The target was an SCP2 domain-containing protein from Archaea.

Target sequence: MNLKNFLITLMSISLSEKSKKYVEKNKISKLFIDIKFFEETCTQIYEPFISIITNNDLKNWEKNEKVSMKNLTLYISDSFLKIFGKLDEYQLEIGGFLKKILILTNVEPIIKNICKTN

Starting nanobody, numbered sequentially along its chain: QVQLQESGGGLVQPGGSLRLSCAASGSSFSLMSFGWYRQPPGKQREWVATILRLGRTDYADSVKGRFAISRDNAKNTVYLQMNDLKPEDTAVYYCNAFVGGENSWGQGTQVTVSS

A model of the two together, with the target as the first chain:
């Protein structure tokens, strides 16, 4: 028997004070974690990307893994789970360049070099 | 919004060293990951090194052991220490910052390795 199967895995969402205020001010109740792909020549970057779910048609997400806290549900893409796995905690912060965005801070991007060196 | 400014490029002889700096203006520096890329004359831009927000680094095989990327969160600056420089390291070097699916590029700094 695998000990991991015997333990209850708890997933949680951790919001910084800034991200908590942002979520409350903008009345955000549903988030989606996916992967954004960036490629520059021979380098591929797979980075977690958070978007806000703004419509009430949840059929697109009803089969996705999810984690909830009071007034906020985070839906997790199959692609994210395949690449990064399940997390015990999803830590969110506000950041970004041009506009404020929610950032998953406890996961680092994956970088691949797909060309020959020299 | 984040703006990146590279500095420290120049002309150096083979076997020499240079230290490039990338000053980032704006907020959220500690949340960002950074990379150095270079564009040799007549070639496509290529990856050199990356430093992630949690401090993990990675390097292109061609520069491993010669180049070192680092960051100073107090100064909002990323560095590329380049040692044992070779003529094939001649390129315009670009700083790139990325976070949350967004990225930004500097304007580049020229490094020329020639006798």
């Amino acid at each position: 028997m695998n000990l991991k199967n015997f333990l209850i895995t708890l997933m949680s969402i951790s919001l910084s004070e800034k991200s908590k205020k942002y979520v409350e001010k903008n009345k955000i109740s549903k988030l989606f974690i996916d992967i954004k792909f960036f490629e520059e020549t021979c380098t591929q970057i797979y980075e977690p990307f958070i978007s806000i779910i703004t419509n009430n048609d949840l059929k697109n997400w009803e089969k996705n893994e999810k984690v909830s806290m009071k007034n906020l549900t985070l839906y997790i893409s199959d692609s994210f789970l395949k690449i990064f796995g399940k997390l015990d905690e999803y830590q969110l912060e506000i950041g970004g360049f041009l506009k404020k965005i929610l950032i998953l801070t406890n996961v680092e991007p994956i970088i691949k070099n797909i060309c020959k060196t020299n | 919004q984040v703006q990146l400014q590279e500095s420290g490029g120049g002309l150096v002889q083979p076997g020499g060293s240079l230290r490039l700096s990338c000053a980032a203006s704006g907020s959220s520096f500690s949340l960002m990951s950074f990379g150095w890329y270079r564009q040799p004359p007549g070639k496509q831009r290529e990856w050199v090194a990356t430093i992630l927000r949690l401090g993990r680094t990675d390097y292109a095989d061609s520069v491993k052991g010669r180049f070192a990327i680092s960051r100073d969160n107090a100064k909002n600056t990323v560095y590329l220490q380049m040692n044992d420089l070779k003529p094939e390291d001649t390129a315009v070097y670009y700083c790139n910052a990325f976070v949350g699916g967004e990225n930004s590029w500097g304007q580049g700094t020229q490094v020329t390795v020639s006798s």

Every structure and outcome here came from a model's prediction, and none from an experiment.

We began with two replacements in the binder, R56K in CDR2 and F98M in CDR3, and I'd call them neutral for predicted binding. R56 had only grazed the target, and lysine made no steady contact. Methionine, still hydrophobic, kept phenylalanine's packing against target I45 but let go of P109. The starting design remained the current lead.

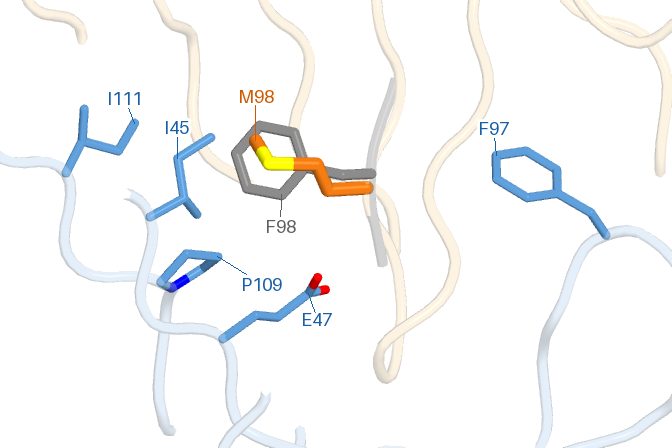
F98M near target I45 and P109, with the old side chain gray, the new one orange and target residues blue. Only one of the repeated predictions is pictured each time, with dashes for its possible hydrogen bonds; the text counts only contacts that most of the models share.

With S33D in CDR1 and G55I in CDR2 in place, the target was predicted to be engaged far worse than by the current lead. The small original residues had lain at the edge of target P109 and E108, respectively. The variant had no reliable pose, so contacts could not explain the drop.

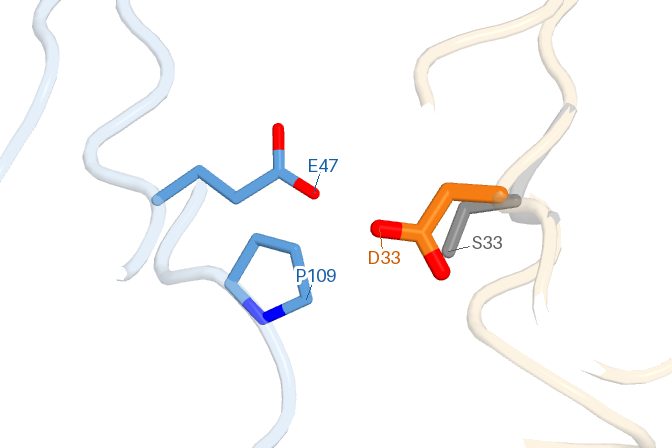
S33D laid onto the earlier pose, near target E47 and P109.

Once L52F and L54M were introduced in CDR2, the modelled interaction stayed about the same. The larger ring at 52 kept target E108 and P109 and also reached I111. Methionine preserved the backbone hydrogen bond and packing with target E108. Neither was kept.

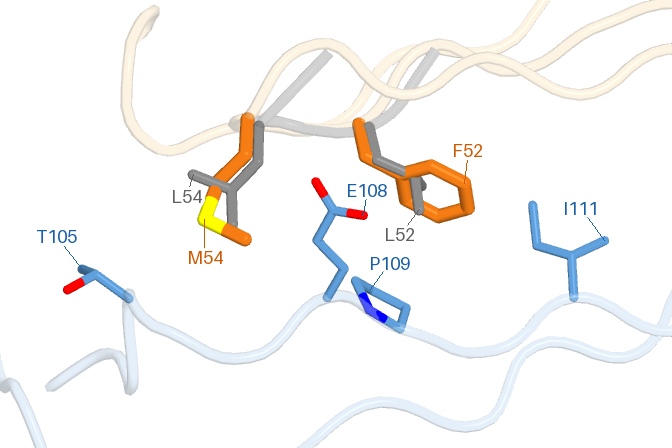
L52F and L54M with target E108, P109 and I111.

The variant with S33M and F98N was predicted to bind far less strongly than the current lead. No trustworthy pose emerged. Crowding at 33 may have contributed, as may a polar amide replacing the ring that had covered target I45 and P109.

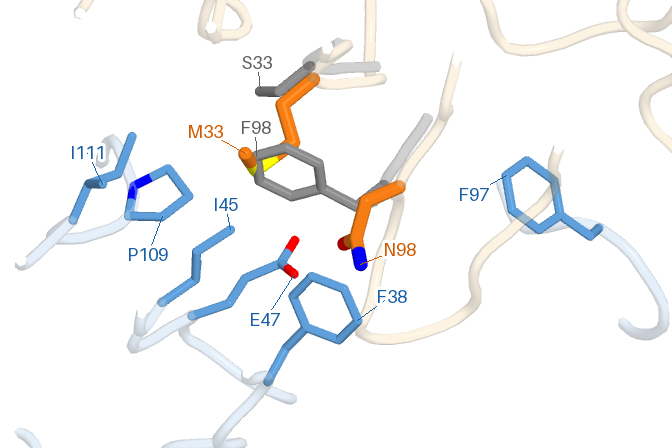
F98N and S33M with target F38, I45 and P109.

The model suggested that M32V in CDR1, together with L54N, left affinity about where it was. The shorter valine lost target F97, while asparagine still packed against target E108 without the backbone hydrogen bond. Neither lost contact appeared essential.

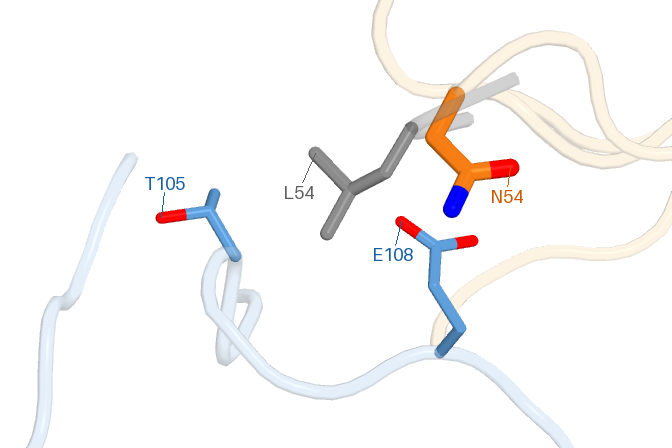
L54N near target T105 and E108.

I'd call the next step, E102T and N103G in CDR3, neutral for predicted binding. Threonine still rested on target F97 but lost the hydrogen bond to its backbone and the contact with I101. Glycine gave up target F38, while binder L52 picked up target I111.

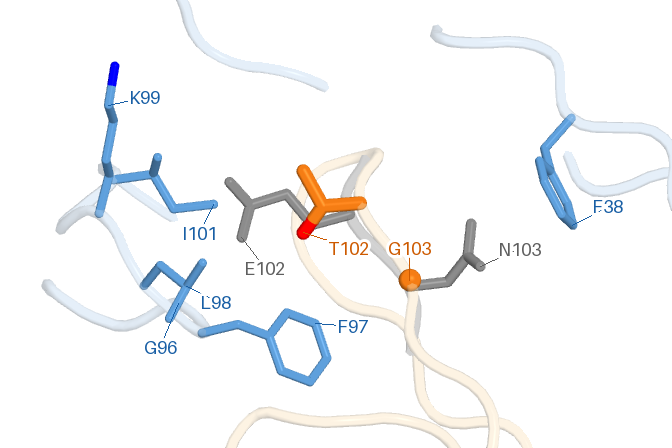
E102T and N103G with target F38, F97 and I101.

With G100I and E102Q in CDR3, modelled engagement was worse than for the current lead. Isoleucine kept the backbone hydrogen bond to target E47 and added packing on E47, F49 and I101. Glutamine hydrogen-bonded to the backbone of target F97 and L98. But binder R45, W47 and F98 lost their holds on target T41, T43 and P109, suggesting that local gains had shifted the wider fit.

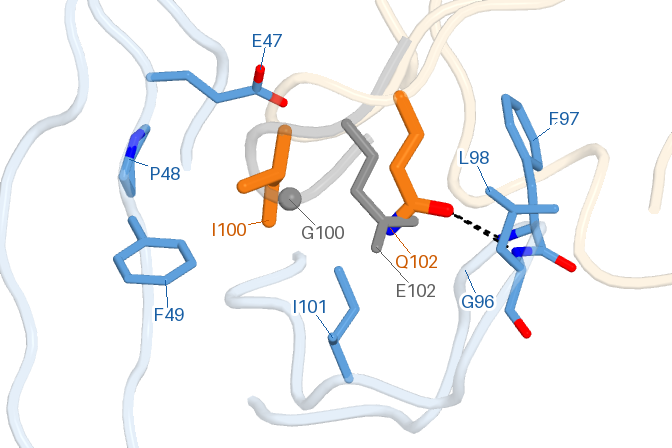
G100I and E102Q with target E47, F49, F97 and I101.

Once R53S in CDR2 and G100R were introduced, the predicted interaction weakened sharply. R53 had brushed target I103, L104, T105 and V107, and G100 had bonded to E47 through its backbone. Without a dependable pose, I could only suspect that arginine was too bulky at 100.

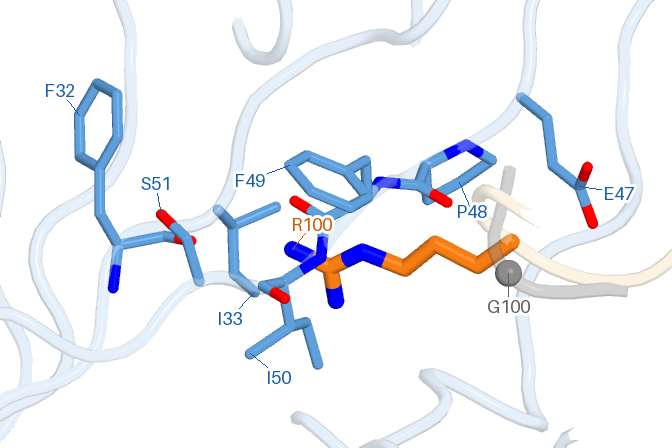
G100R laid onto the earlier pose, near target E47, F49 and I50.

The S33R and G55S variant was expected to bind less strongly than the current lead. Serine at 55, like glycine, only skimmed target E108. Arginine at 33 reached target I45 and formed a salt bridge with E47, but binder F98 traded target I45 and P109 for F38, and binder W47 lost target T43. The long arginine may have displaced useful packing.

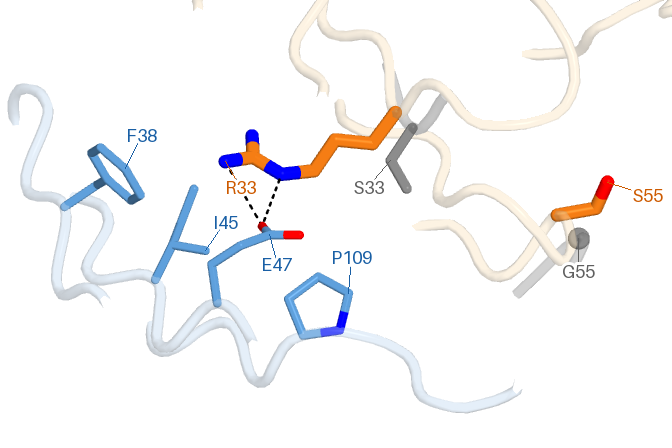
S33R and G55S with target F38, I45, E47 and P109.

The model suggested that S28D in CDR1, with L52F, left affinity essentially unchanged. Serine had scarcely met the target, whereas aspartate packed on its G95, hydrogen-bonded to the G96 backbone and paired with K100. Phenylalanine again added target I111. The contacts did not explain why these additions brought no benefit.

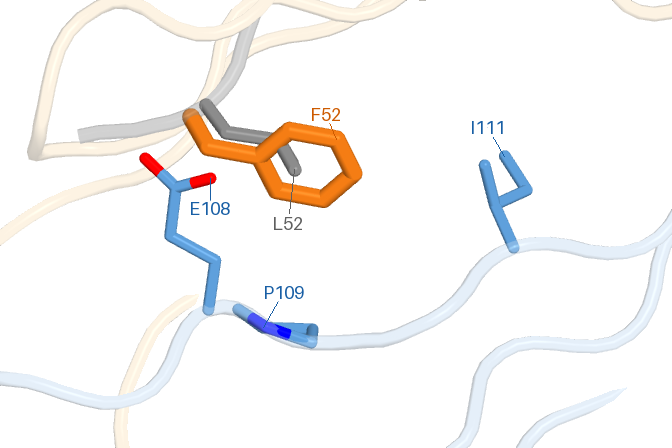
L52F with target E108, P109 and I111.

I'd call L52V with G100A a loser for predicted binding. Valine kept target E108 and P109, alanine kept the backbone bond to target E47, and binder R53 gained a salt bridge with target E108. Nothing there accounted for the decline, though position 100 may need glycine's backbone freedom.

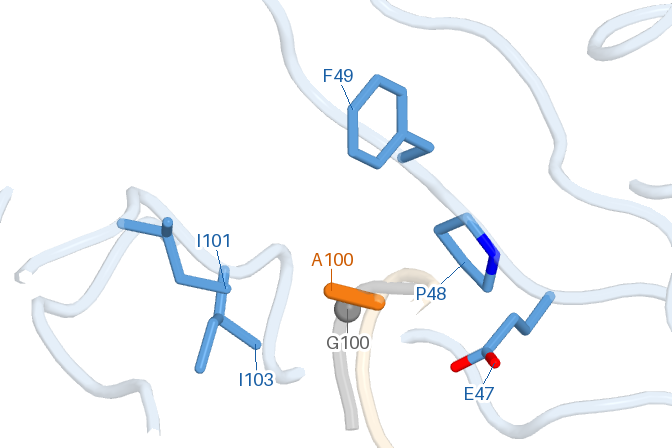
G100A with target E47, F49 and I101.

With L52K and L54N in place, the target was predicted to be engaged about as well as before. Lysine swapped packing on target P109 for a hydrogen bond to its backbone, and asparagine again lost the backbone bond to target E108. New bonds from binder R53 to target E108 and binder V99 to target E47 may have compensated.

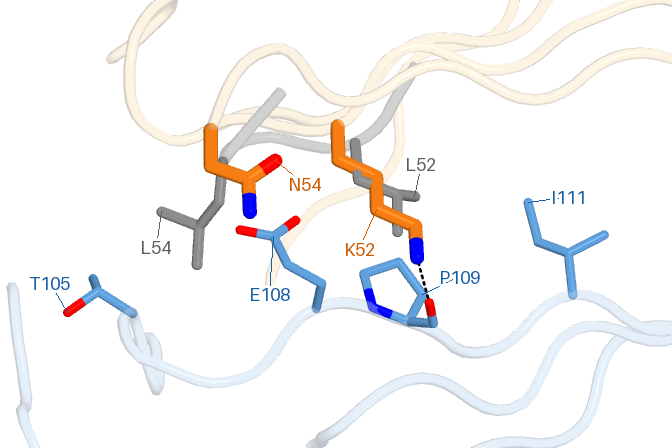
L52K and L54N with target E108, P109 and I111.

Once F98L and N103T were introduced, the modelled interaction strengthened. Leucine kept target P109 and exchanged I45 for F38 and E47, while threonine, like asparagine, packed on F38. Binder S28 gained target G95, and binder G101 made a backbone hydrogen bond to target K36. A smaller hydrophobic residue at 98 may have settled better against the target's strands, though the replacements were not tested separately. Both entered the current lead.

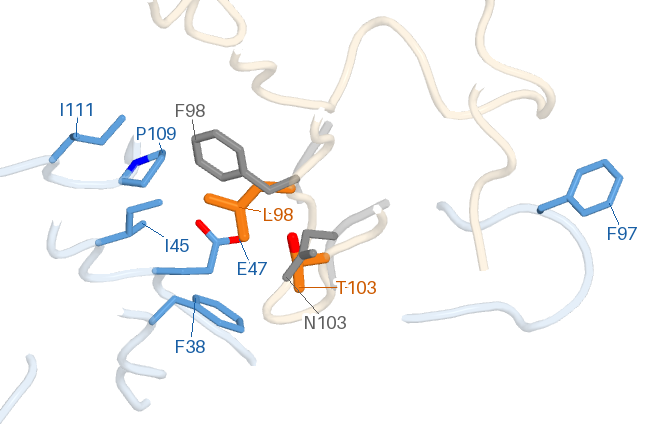
F98L and N103T with target F38, I45, E47 and P109.

The variant adding L52F and T103Q was predicted to bind more strongly than the current lead, and replaced it. Leucine at 52 had by now packed only on target E108, and phenylalanine recovered P109. Glutamine stayed on target F38. Binder W47 and L98 gained target I111 and I45, perhaps outweighing lost contacts with target G95, T41 and E108 elsewhere. L52F had appeared in neutral pairs earlier, so any benefit seemed to depend on its surroundings.

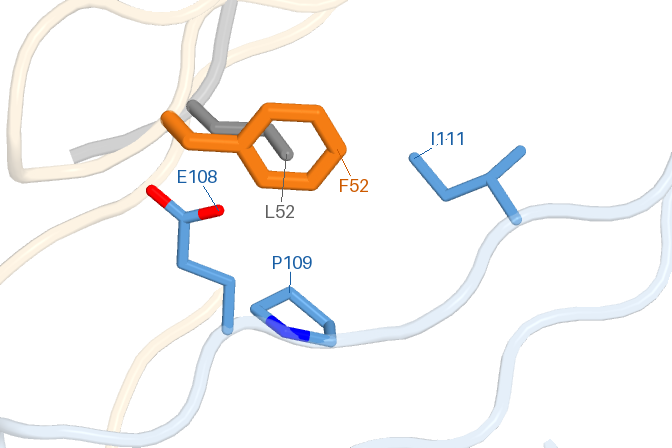
L52F with target E108, P109 and I111.

The model suggested that L98R and Q103M left affinity far lower than before. Methionine kept target F38. Arginine held target I45 and formed a salt bridge with E47, but abandoned F38 and P109. Binder G101 moved its backbone bond from target E47 to K36, and binder L31 lost target I103. Charge at 98 was probably a poor substitute for hydrophobic packing.

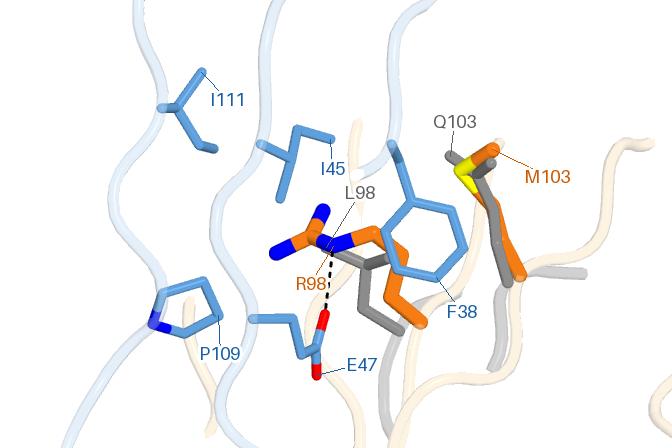
L98R and Q103M with target F38, I45, E47 and P109.

I'd call L54S with E102Q a winner for predicted binding, and both joined the current lead. Leucine had by now hardly reached target E108, whereas serine hydrogen-bonded to it through both backbone and side chain, a hydroxyl being a natural partner for glutamate. Position 102 made only glancing contact either way, but lost a negative charge near target E47, which may also have helped. Binder R45 regained its backbone bond to target T41.

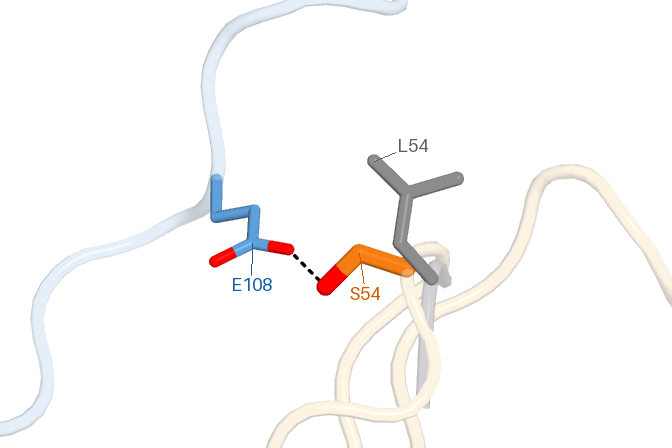
L54S with target E108.

With R56L and G100E in place, modelled engagement was far worse. R56 had formed a salt bridge with target E108 in the current lead, and leucine made no steady contact, although binder R53 took up such a bridge. Glutamate at 100 kept the backbone bond to target E47 and reached F49, I50 and I101, but brought like charges close. Framework contacts with target E40, T41 and N113 disappeared.

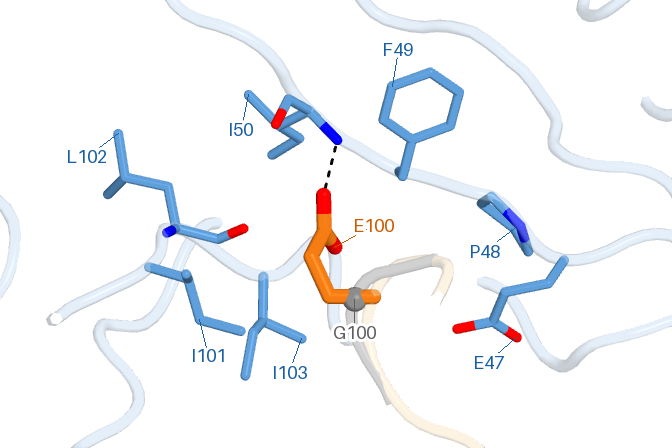
G100E with target E47, F49, I50 and I101.

Once S33Y and Q103E were introduced, the predicted interaction weakened greatly. Serine had packed on target P109, and tyrosine added E108 and a hydrogen bond to the V107 backbone. Glutamate stayed on target F38. However, binder L98 lost target P109, and binder L31 and W47 lost target I103 and N113. Crowding by the ring, or added negative charge on this acidic face, could have been responsible.

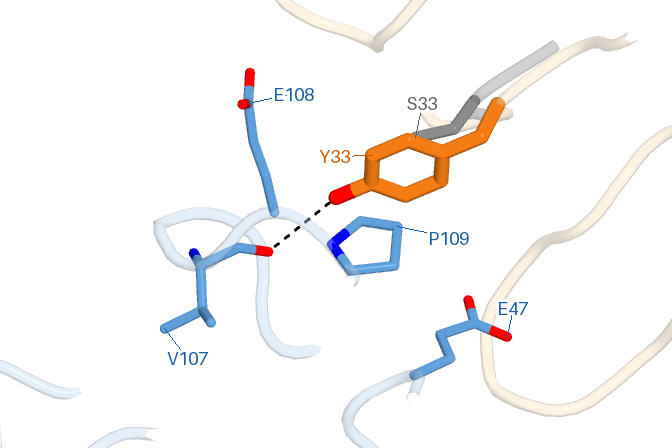
S33Y with target V107, E108 and P109.

The F52Y and R53V variant was predicted to bind less strongly than the current lead. Tyrosine kept target E108 and P109 but lost I111. Arginine had been hydrogen-bonding to the backbone of target L104, T105 and V107, which valine's short, nonpolar side chain could not do. That loss seemed the likelier cause, though the pairing left it unproven.

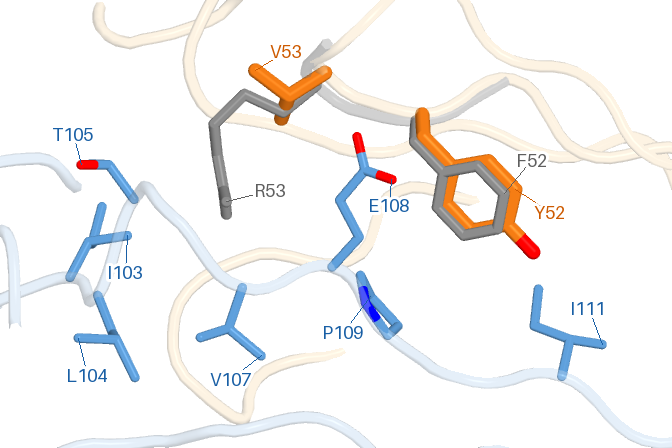
F52Y and R53V with target L104, T105, V107, E108 and I111.

The best design overall therefore carried L52F, L54S, F98L, E102Q and N103Q. It had a confidently modelled interface and was predicted to bind far better than the start.

Final sequence: QVQLQESGGGLVQPGGSLRLSCAASGSSFSLMSFGWYRQPPGKQREWVATIFRSGRTDYADSVKGRFAISRDNAKNTVYLQMNDLKPEDTAVYYCNALVGGQQSWGQGTQVTVSS

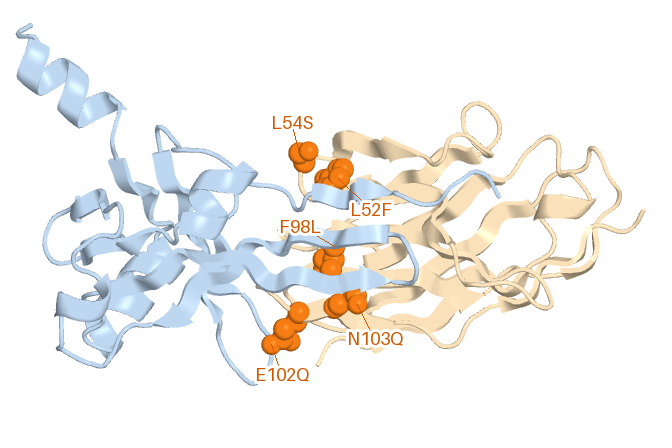
The whole final complex, with the target pale blue, the binder pale orange and side chains that differ from the start as orange spheres.

So what did this target want? The predictions favored hydrophobic cover for its strands and P109, with polar partners for its glutamates. In CDR3, that meant leucine at 98 against target F38, I45 and P109, glutamine at 103 on F38, and the backbone of V99, G100 and G101 bonded to target E47. In CDR2, it meant phenylalanine at 52 over target P109 and I111, arginine at 53 reaching the loop backbone, and serine at 54 and arginine at 56 meeting target E108. Binder Y37, R45 and W105 held target E40, W47 covered target T43, I111 and N113, and L31 rested on target E93 and I103 throughout the final model's outer edge.

The predictions argued against replacing the binder's small S33 or G100, or putting polar or charged side chains at 98. Every such variant fared worse, although each carried a second replacement. Above all, they favored preserving the overall fit, since new salt bridges and extra packing repeatedly failed to pay when established contacts were lost.